Student: The target is an N-acetyltransferase domain-containing protein from Enterobacteriaceae: MDDLTIEILTDDADYDLQRFDCGEEALNLFLTTHLVRQHRNKILRAYILCRNTPERQVLGYYTLCGSCFERAALPSKSKQKKIPYKNIPSVTLGRLAIDRSLQGQGWGATLVAHAMNVVWSASLAVGIHGLFVEALNEKAHTFYKSLGFIPLVGENENALFFPTKSIELLFTQSD

The starting design is a 64-residue minibinder: MSLYEKLTEEEKLKEAKYRLKQIKEKADDEEDKEEDRKMLFQVFKNLQGLSDEEVKELFKKAEQ

Predicted starting complex, target first:
């Protein structure tokens, strides 16, 4: 009966942010000092993994924002030829963090899948070619690549991309 | 049914059949087909907690 939910940050909700520890101080501090304000100001949209109990203990989060990246960063010339614009409209997965107590249990992949579903829904209303992420270390890069993200090239050598077409394939309802 | 939810064995097979059929029917070219299949493999592995061998067997059954 481990009752965890993933939800968009709810402005009126009383989340327990103070116990969160993912092992990276910058990500811990972002949650407690910046995330709510930036969500309210529409700079990003924050999504919370929390206990479905009165305490609403936060155990993970991720952020999404609108962005673009250069077509030249795509690793395949045939893929570049399919895009008529120099800058590819996208959504950036800005931050993703999981509390130490849940690490190593697949919750990171679950949060990314949830983000893909959000991007798919948004892409029904506005042009979004895919989900962009910048992996700040080798472990993160390996993680995103293991989920099917495509490594980008050039100035974006630490970045990866998951096309909306591929998201559609995963998230359109089966019969 | 969604791959981010815990699925029963029968639901996994149903999803694999559907998604593999979609790849075969909708991919623009062989490069996209191969990429989508690799992506789907990793998604089943990581979201349903399967080993490489378990995903290989699931896809084999799904494509029968």

Where do they meet?

Tutor: Two binder helices and nearby loops cover a nonpolar target patch that includes Ala113, Leu147, Phe162, Leu169, Leu170 and Phe171. Beside it, acidic binder residues face target Lys79, Lys82 and Lys165. Every structure and effect here is computed, with nothing measured in a lab.

Student: Binder Glu35, in the second helix, forms a salt bridge with target Lys79. What does Glu35→Leu do?

Tutor: Predicted binding is about the same, so the baseline, our best design so far, stays. Leucine rests against target Ile150, perhaps offsetting the lost charge pair.

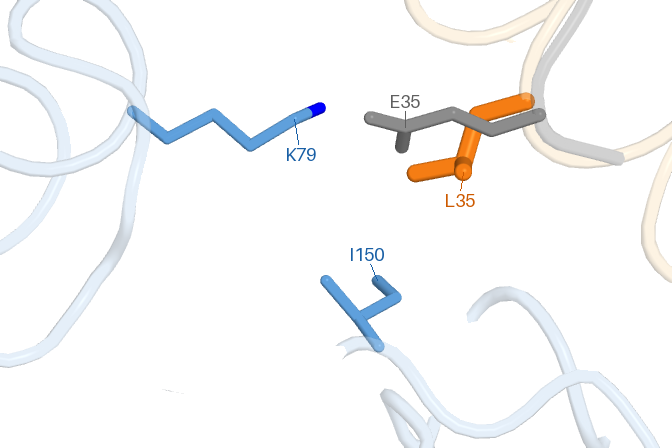
Glu35→Leu, with the old side chain gray, the new one orange, and target Lys79 and Ile150 blue. Dashes in these pictures mark polar contacts in a single prediction; the text follows the consensus of the predictions, so the two can differ.

Student: Met39, on that helix, lies against target Gly148, Phe162, Ser166 and Leu170. What about Met39→Tyr?

Tutor: The mutant is a poorer predicted binder and cannot be placed reliably. A rigid ring may fit here less easily than flexible methionine.

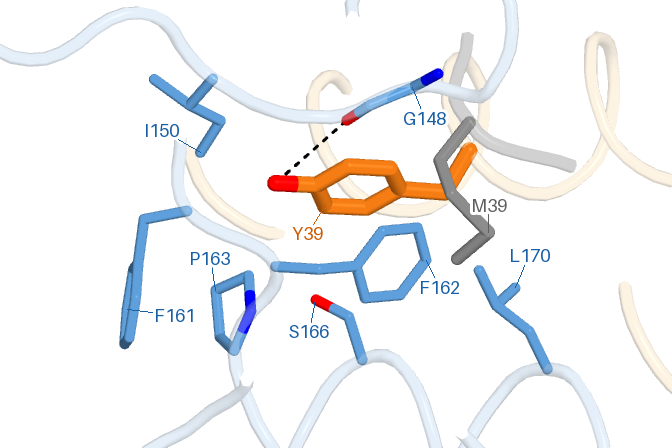
Met39→Tyr among target Gly148, Phe162, Ser166 and Leu170.

Student: Glu31→Asp shortens a second-helix side chain that hydrogen-bonds to target Ser76 and Ser78. Does that matter?

Tutor: The predicted effect is neutral. Aspartate only grazes Ser78, suggesting those bonds contribute little.

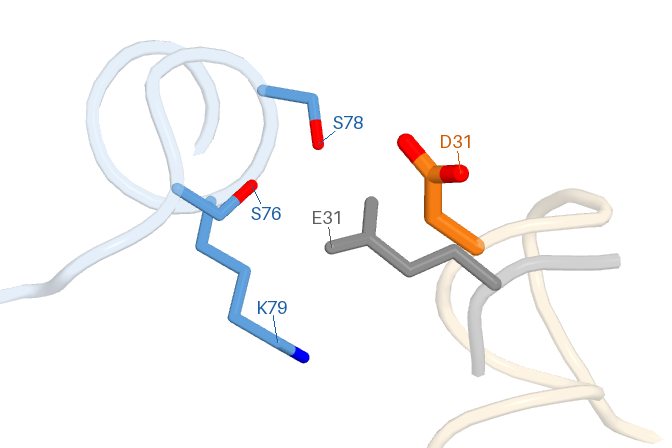
Glu31→Asp near target Ser76, Ser78 and Lys79.

Student: And Leu40→His, where the binder's second helix just brushes target Leu170?

Tutor: Predicted binding is much weaker, with no dependable bound arrangement. So light a contact doesn't explain that; leucine may support the binder's own fold.

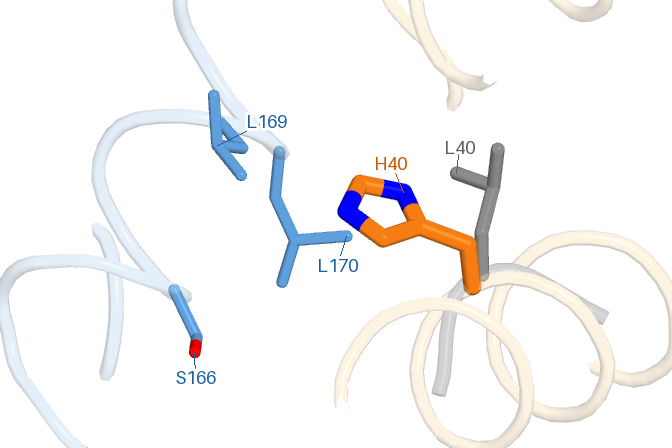
Leu40→His near target Ser166, Leu169 and Leu170.

Student: Asp28, in the loop between the binder's helices, pairs with target Lys82 and Lys165. How does Asp28→Tyr fare?

Tutor: Predicted binding is essentially unchanged. Tyrosine leans on Lys82 while binder Asp36 pairs with Lys165, which may compensate.

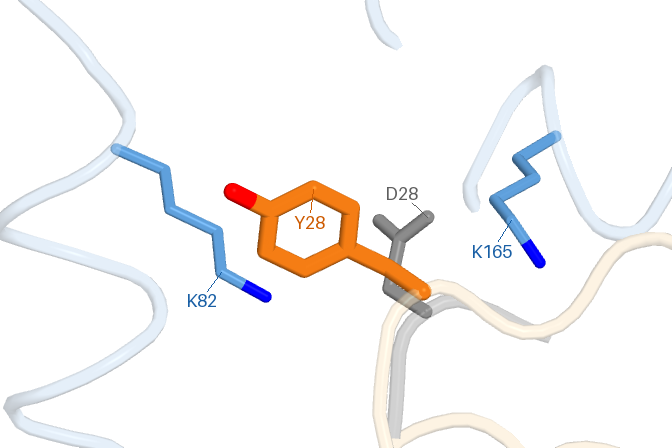
Asp28→Tyr beside target Lys82 and Lys165.

Student: Binder Asp32, early in the second helix, bridges to target Lys79 and Lys82. What follows from Asp32→Arg?

Tutor: The predicted effect is strongly negative, and the binder's placement becomes uncertain. The lysines probably repel the new positive charge.

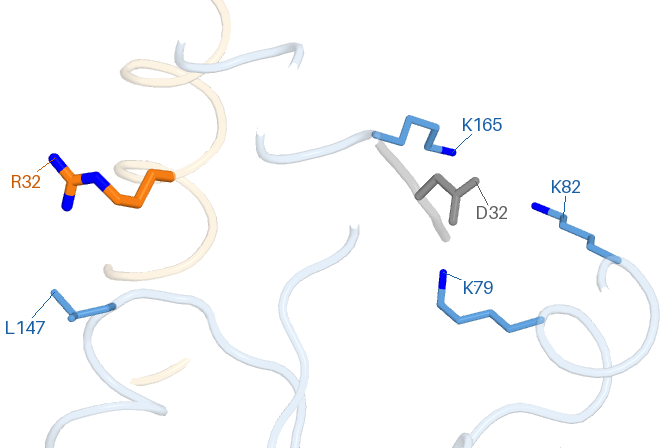
Asp32→Arg overlaid on the earlier pose, with target Lys79, Lys82 and Lys165.

Student: Gln22, in the binder's first helix, has no lasting target contact. What about Gln22→Leu?

Tutor: This is a better predicted binder and becomes the baseline. Leucine lightly touches target Leu169 and Thr172. It may extend the nonpolar face or steady the helix, though the contacts alone explain little.

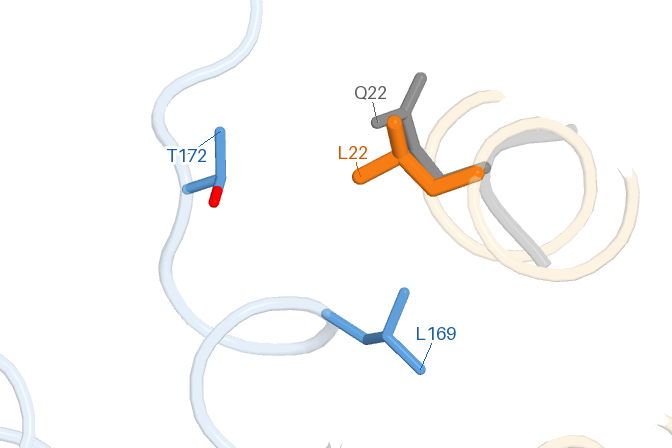
Gln22→Leu beside target Leu169 and Thr172.

Student: Binder Met39 still meets target Gly148, Phe162, Ser166 and Leu170. What does Met39→Phe give?

Tutor: Much weaker predicted binding. The ring keeps those neighbors and adds target Leu169, but binder Asp32 loses target Lys79, and binder Asn46 loses target Ser146 and Leu147. Accommodating the ring seems to disturb other contacts.

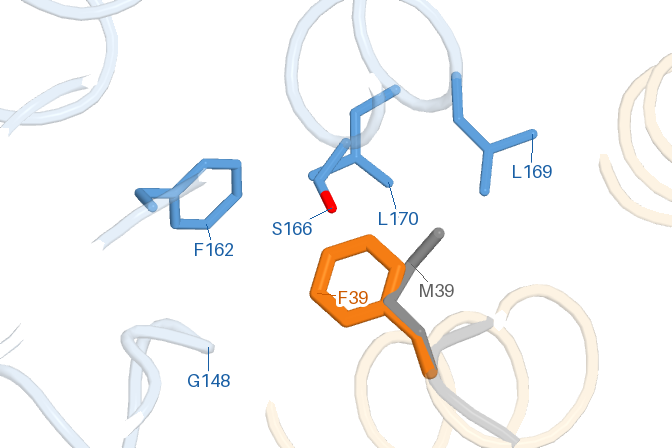
Met39→Phe near target Phe162, Leu169 and Leu170, with the old binder overlaid on the new pose.

Student: Arg19, in the first helix, hydrogen-bonds to the target backbone at Leu169 and Thr172 and lies against Leu170. And Arg19→Trp?

Tutor: It is a far poorer predicted binder, without a trustworthy pose. Tryptophan probably cannot reproduce arginine's reach and multiple hydrogen bonds.

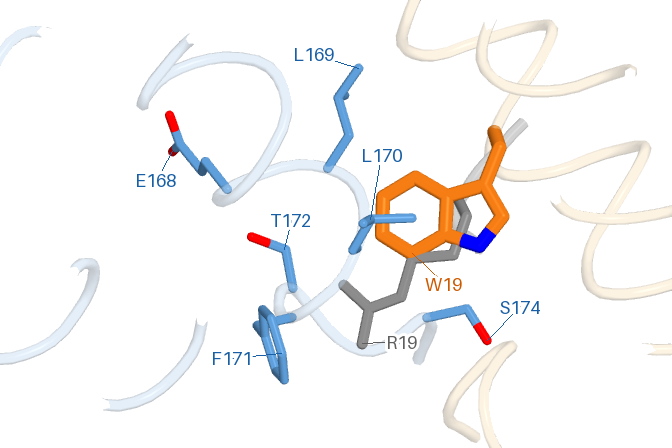
Arg19→Trp near target Leu169, Leu170 and Thr172.

Student: On the same helix, Ile23→Val trims a side chain resting on target Leu169. What happens?

Tutor: Predicted binding holds level, and isoleucine stays. Valine hardly reaches Leu169, so close packing here seems dispensable.

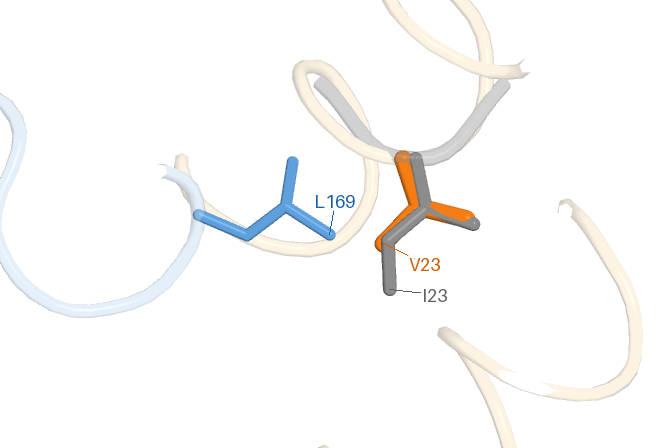
Ile23→Val beside target Leu169.

Student: What if Asp28→Trp replaces the binder loop's salt bridges to target Lys82 and Lys165?

Tutor: The predicted effect is negative. Like tyrosine, tryptophan lies against Lys82, but here binder Leu47 also loses target Ala109 and Ala113. The larger ring may disturb how the binder sits.

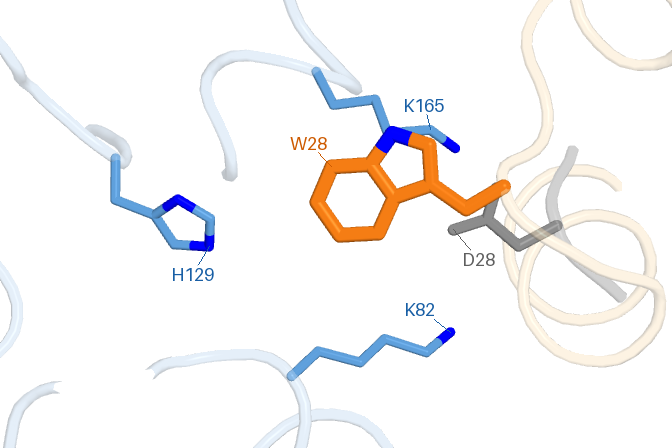
Asp28→Trp near target Lys82, His129 and Lys165.

Student: Tyr4, in the binder's opening loop, contacts target Ala113, Asn117 and Phe171. What does Tyr4→Phe do?

Tutor: Predicted binding is much stronger, and this mutation joins Leu22 in the baseline. The ring sits against target Ala109, Ala113 and Phe171. That nonpolar surface probably suits a ring with no hydroxyl to strip of water.

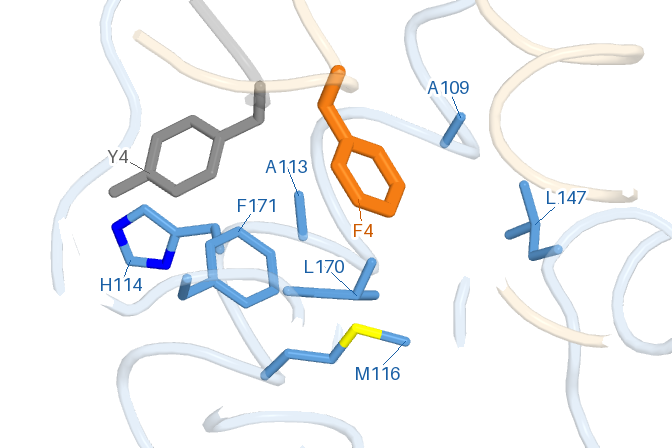
Tyr4→Phe among target Ala109, Ala113 and Phe171.

Student: Asp32→Glu lengthens the binder acid that pairs with target Lys79 and Lys82. How does it compare?

Tutor: It is a poorer predicted binder. Glutamate keeps Lys82 but trades Lys79 for target Lys165, suggesting that the charge's position matters as well as its sign.

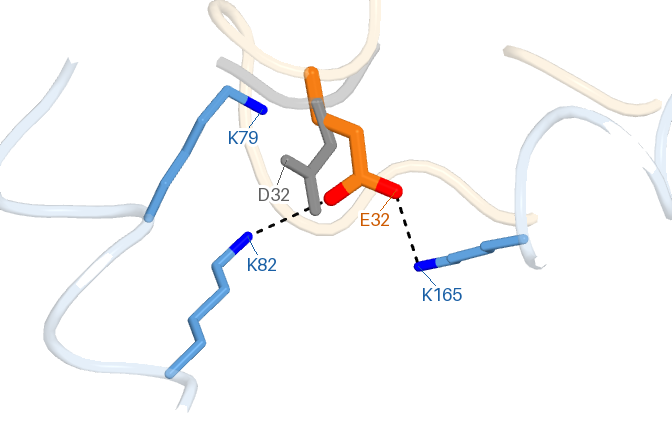
Asp32→Glu among target Lys79, Lys82 and Lys165.

Student: And Phe4→Leu, replacing the binder ring on target Ala109, Ala113 and Phe171?

Tutor: The predicted effect is strongly negative. Leucine keeps Ala113 and Phe171 and meets target His114 and Asn117. Being nonpolar is apparently insufficient; a broad aromatic face may fill this site better.

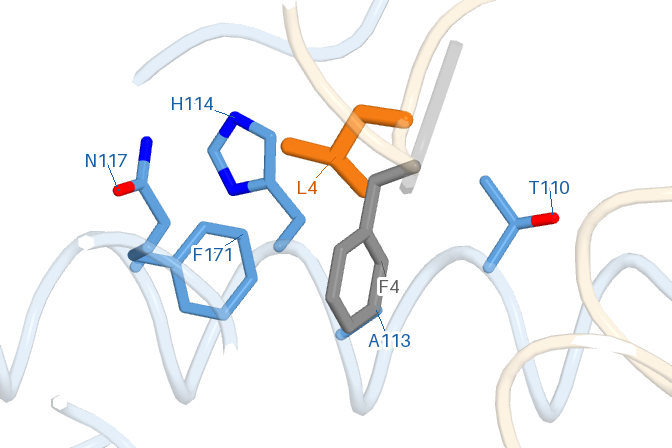
Phe4→Leu near target Ala113, His114, Asn117 and Phe171, with the old binder overlaid on the new pose.

Student: Asp36, in the second helix, hydrogen-bonds to target Ser166 and touches Leu169. What about Asp36→Ser?

Tutor: Predicted binding is weaker. Serine loses that bond and only skims target Leu169 and Leu170, perhaps being too small to fill the space.

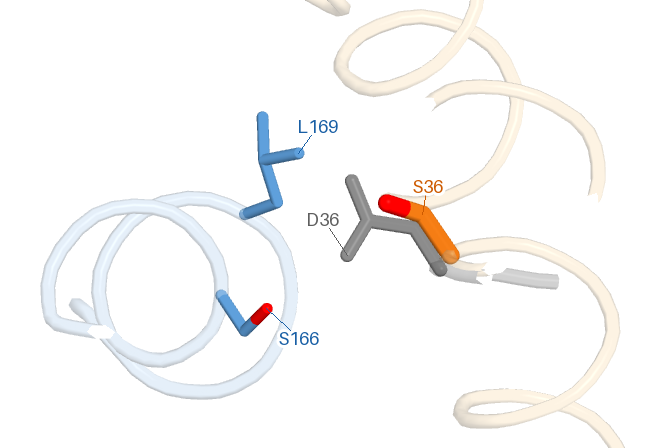
Asp36→Ser beside target Ser166 and Leu169.

Student: From the same contacts, what does Asp36→Thr do?

Tutor: The predicted effect is positive, making this the baseline. Threonine keeps the bond to target Ser166 and nestles against it and Leu170, plausibly helped by the methyl group serine lacks. The binder also shifts, so the gain may not be purely local.

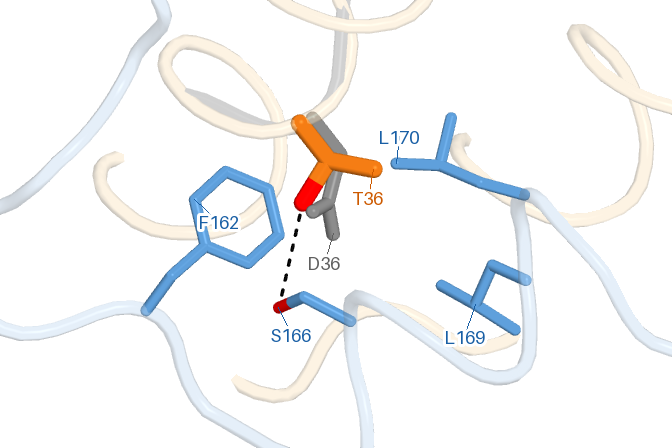
Asp36→Thr near target Ser166 and Leu170, with the old binder overlaid on the new pose.

Student: Leu47, late in the second helix, now rests on target Thr110 and Ala113. And Leu47→Ile?

Tutor: That mutant is a far poorer predicted binder. Isoleucine scarcely reaches either residue, and the pose moves. Branching nearer the backbone may spoil the fit.

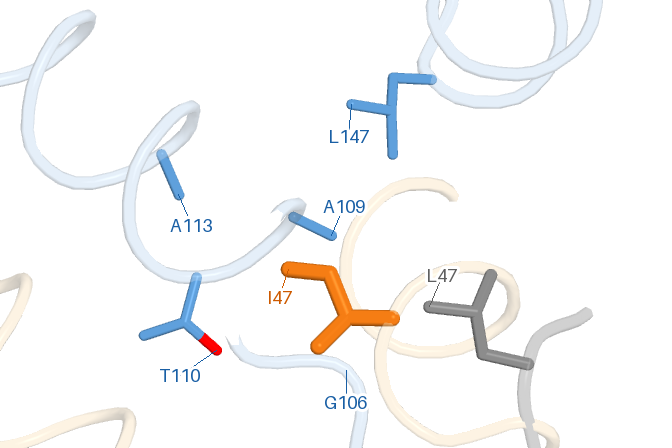
Leu47→Ile near target Thr110 and Ala113, with the old binder overlaid on the new pose.

Student: Binder loop residue Asp29 now pairs with target Lys79. What comes of Asp29→Asn?

Tutor: Predicted binding is much weaker, and no reliable complex emerges. Asparagine is similar in size but neutral, which points to the lost charge.

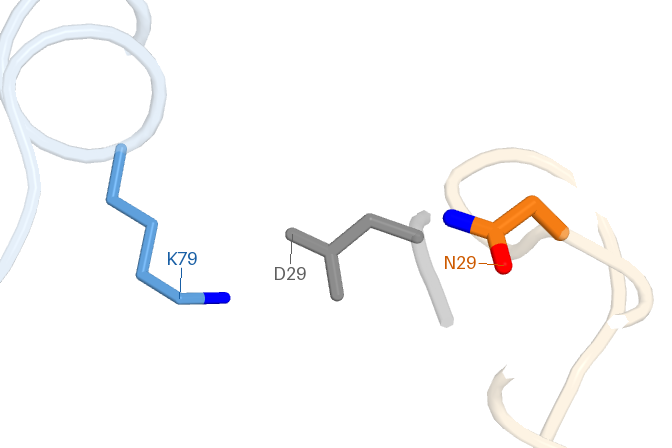
Asp29→Asn overlaid on the earlier pose, with target Lys79.

Student: In the shifted baseline, binder Met39 contacts target Val112, Ala113, Met116, Leu147, Phe162 and Leu170. How does Met39→Phe fare here?

Tutor: The predicted effect is negative. Phenylalanine keeps those neighbors and adds target Phe171, so the contacts don't explain the decline. Methionine's flexibility may again fit better.

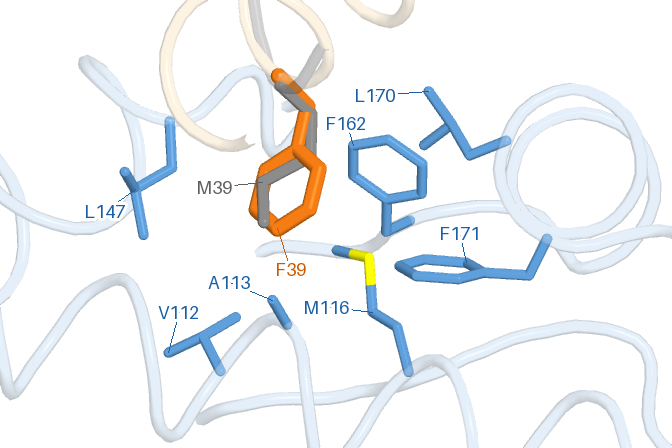
Met39→Phe among target Val112, Met116, Leu147, Phe162 and Phe171.

Student: Which design is best overall?

Tutor: Tyr4→Phe + Gln22→Leu + Asp36→Thr, a far better predicted binder than the start: MSLFEKLTEEEKLKEAKYRLKLIKEKADDEEDKEETRKMLFQVFKNLQGLSDEEVKELFKKAEQ

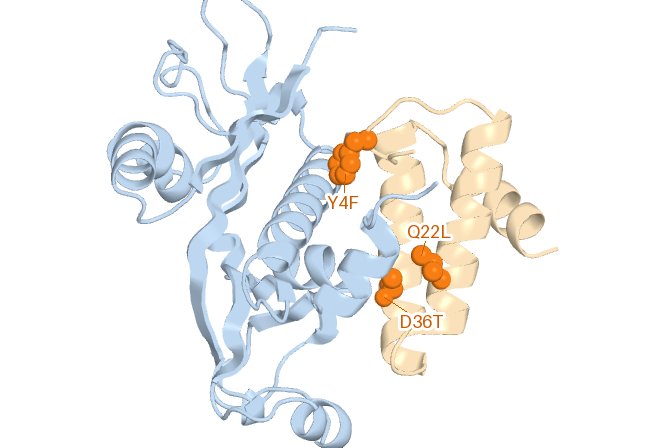
The final complex, with the target pale blue, the binder pale orange and the changed side chains as orange spheres.

Student: What does this target want from a binder?

Tutor: The predictions favor closely fitted nonpolar side chains: Phe4 against target Ala113 and Phe171, flexible Met39 in the central patch, and Leu47 against target Thr110 and Ala113, supported by leucines at binder positions 22 and 40. They also favor Arg19 bonding to the target backbone, Thr36 combining packing with a bond to target Ser166, and aspartates at binder positions 29 and 32 facing the lysines.

Binder positions 23, 31 and 35 tolerate the mutations tried, and 28 accepts tyrosine but fares worse with tryptophan. The predictions disfavor rings at 19, 39 and 40, serine at 36, and removing the negative charge at 29 or reversing it at 32. Even mild-looking swaps, to leucine at 4, glutamate at 32 or isoleucine at 47, weaken predicted binding.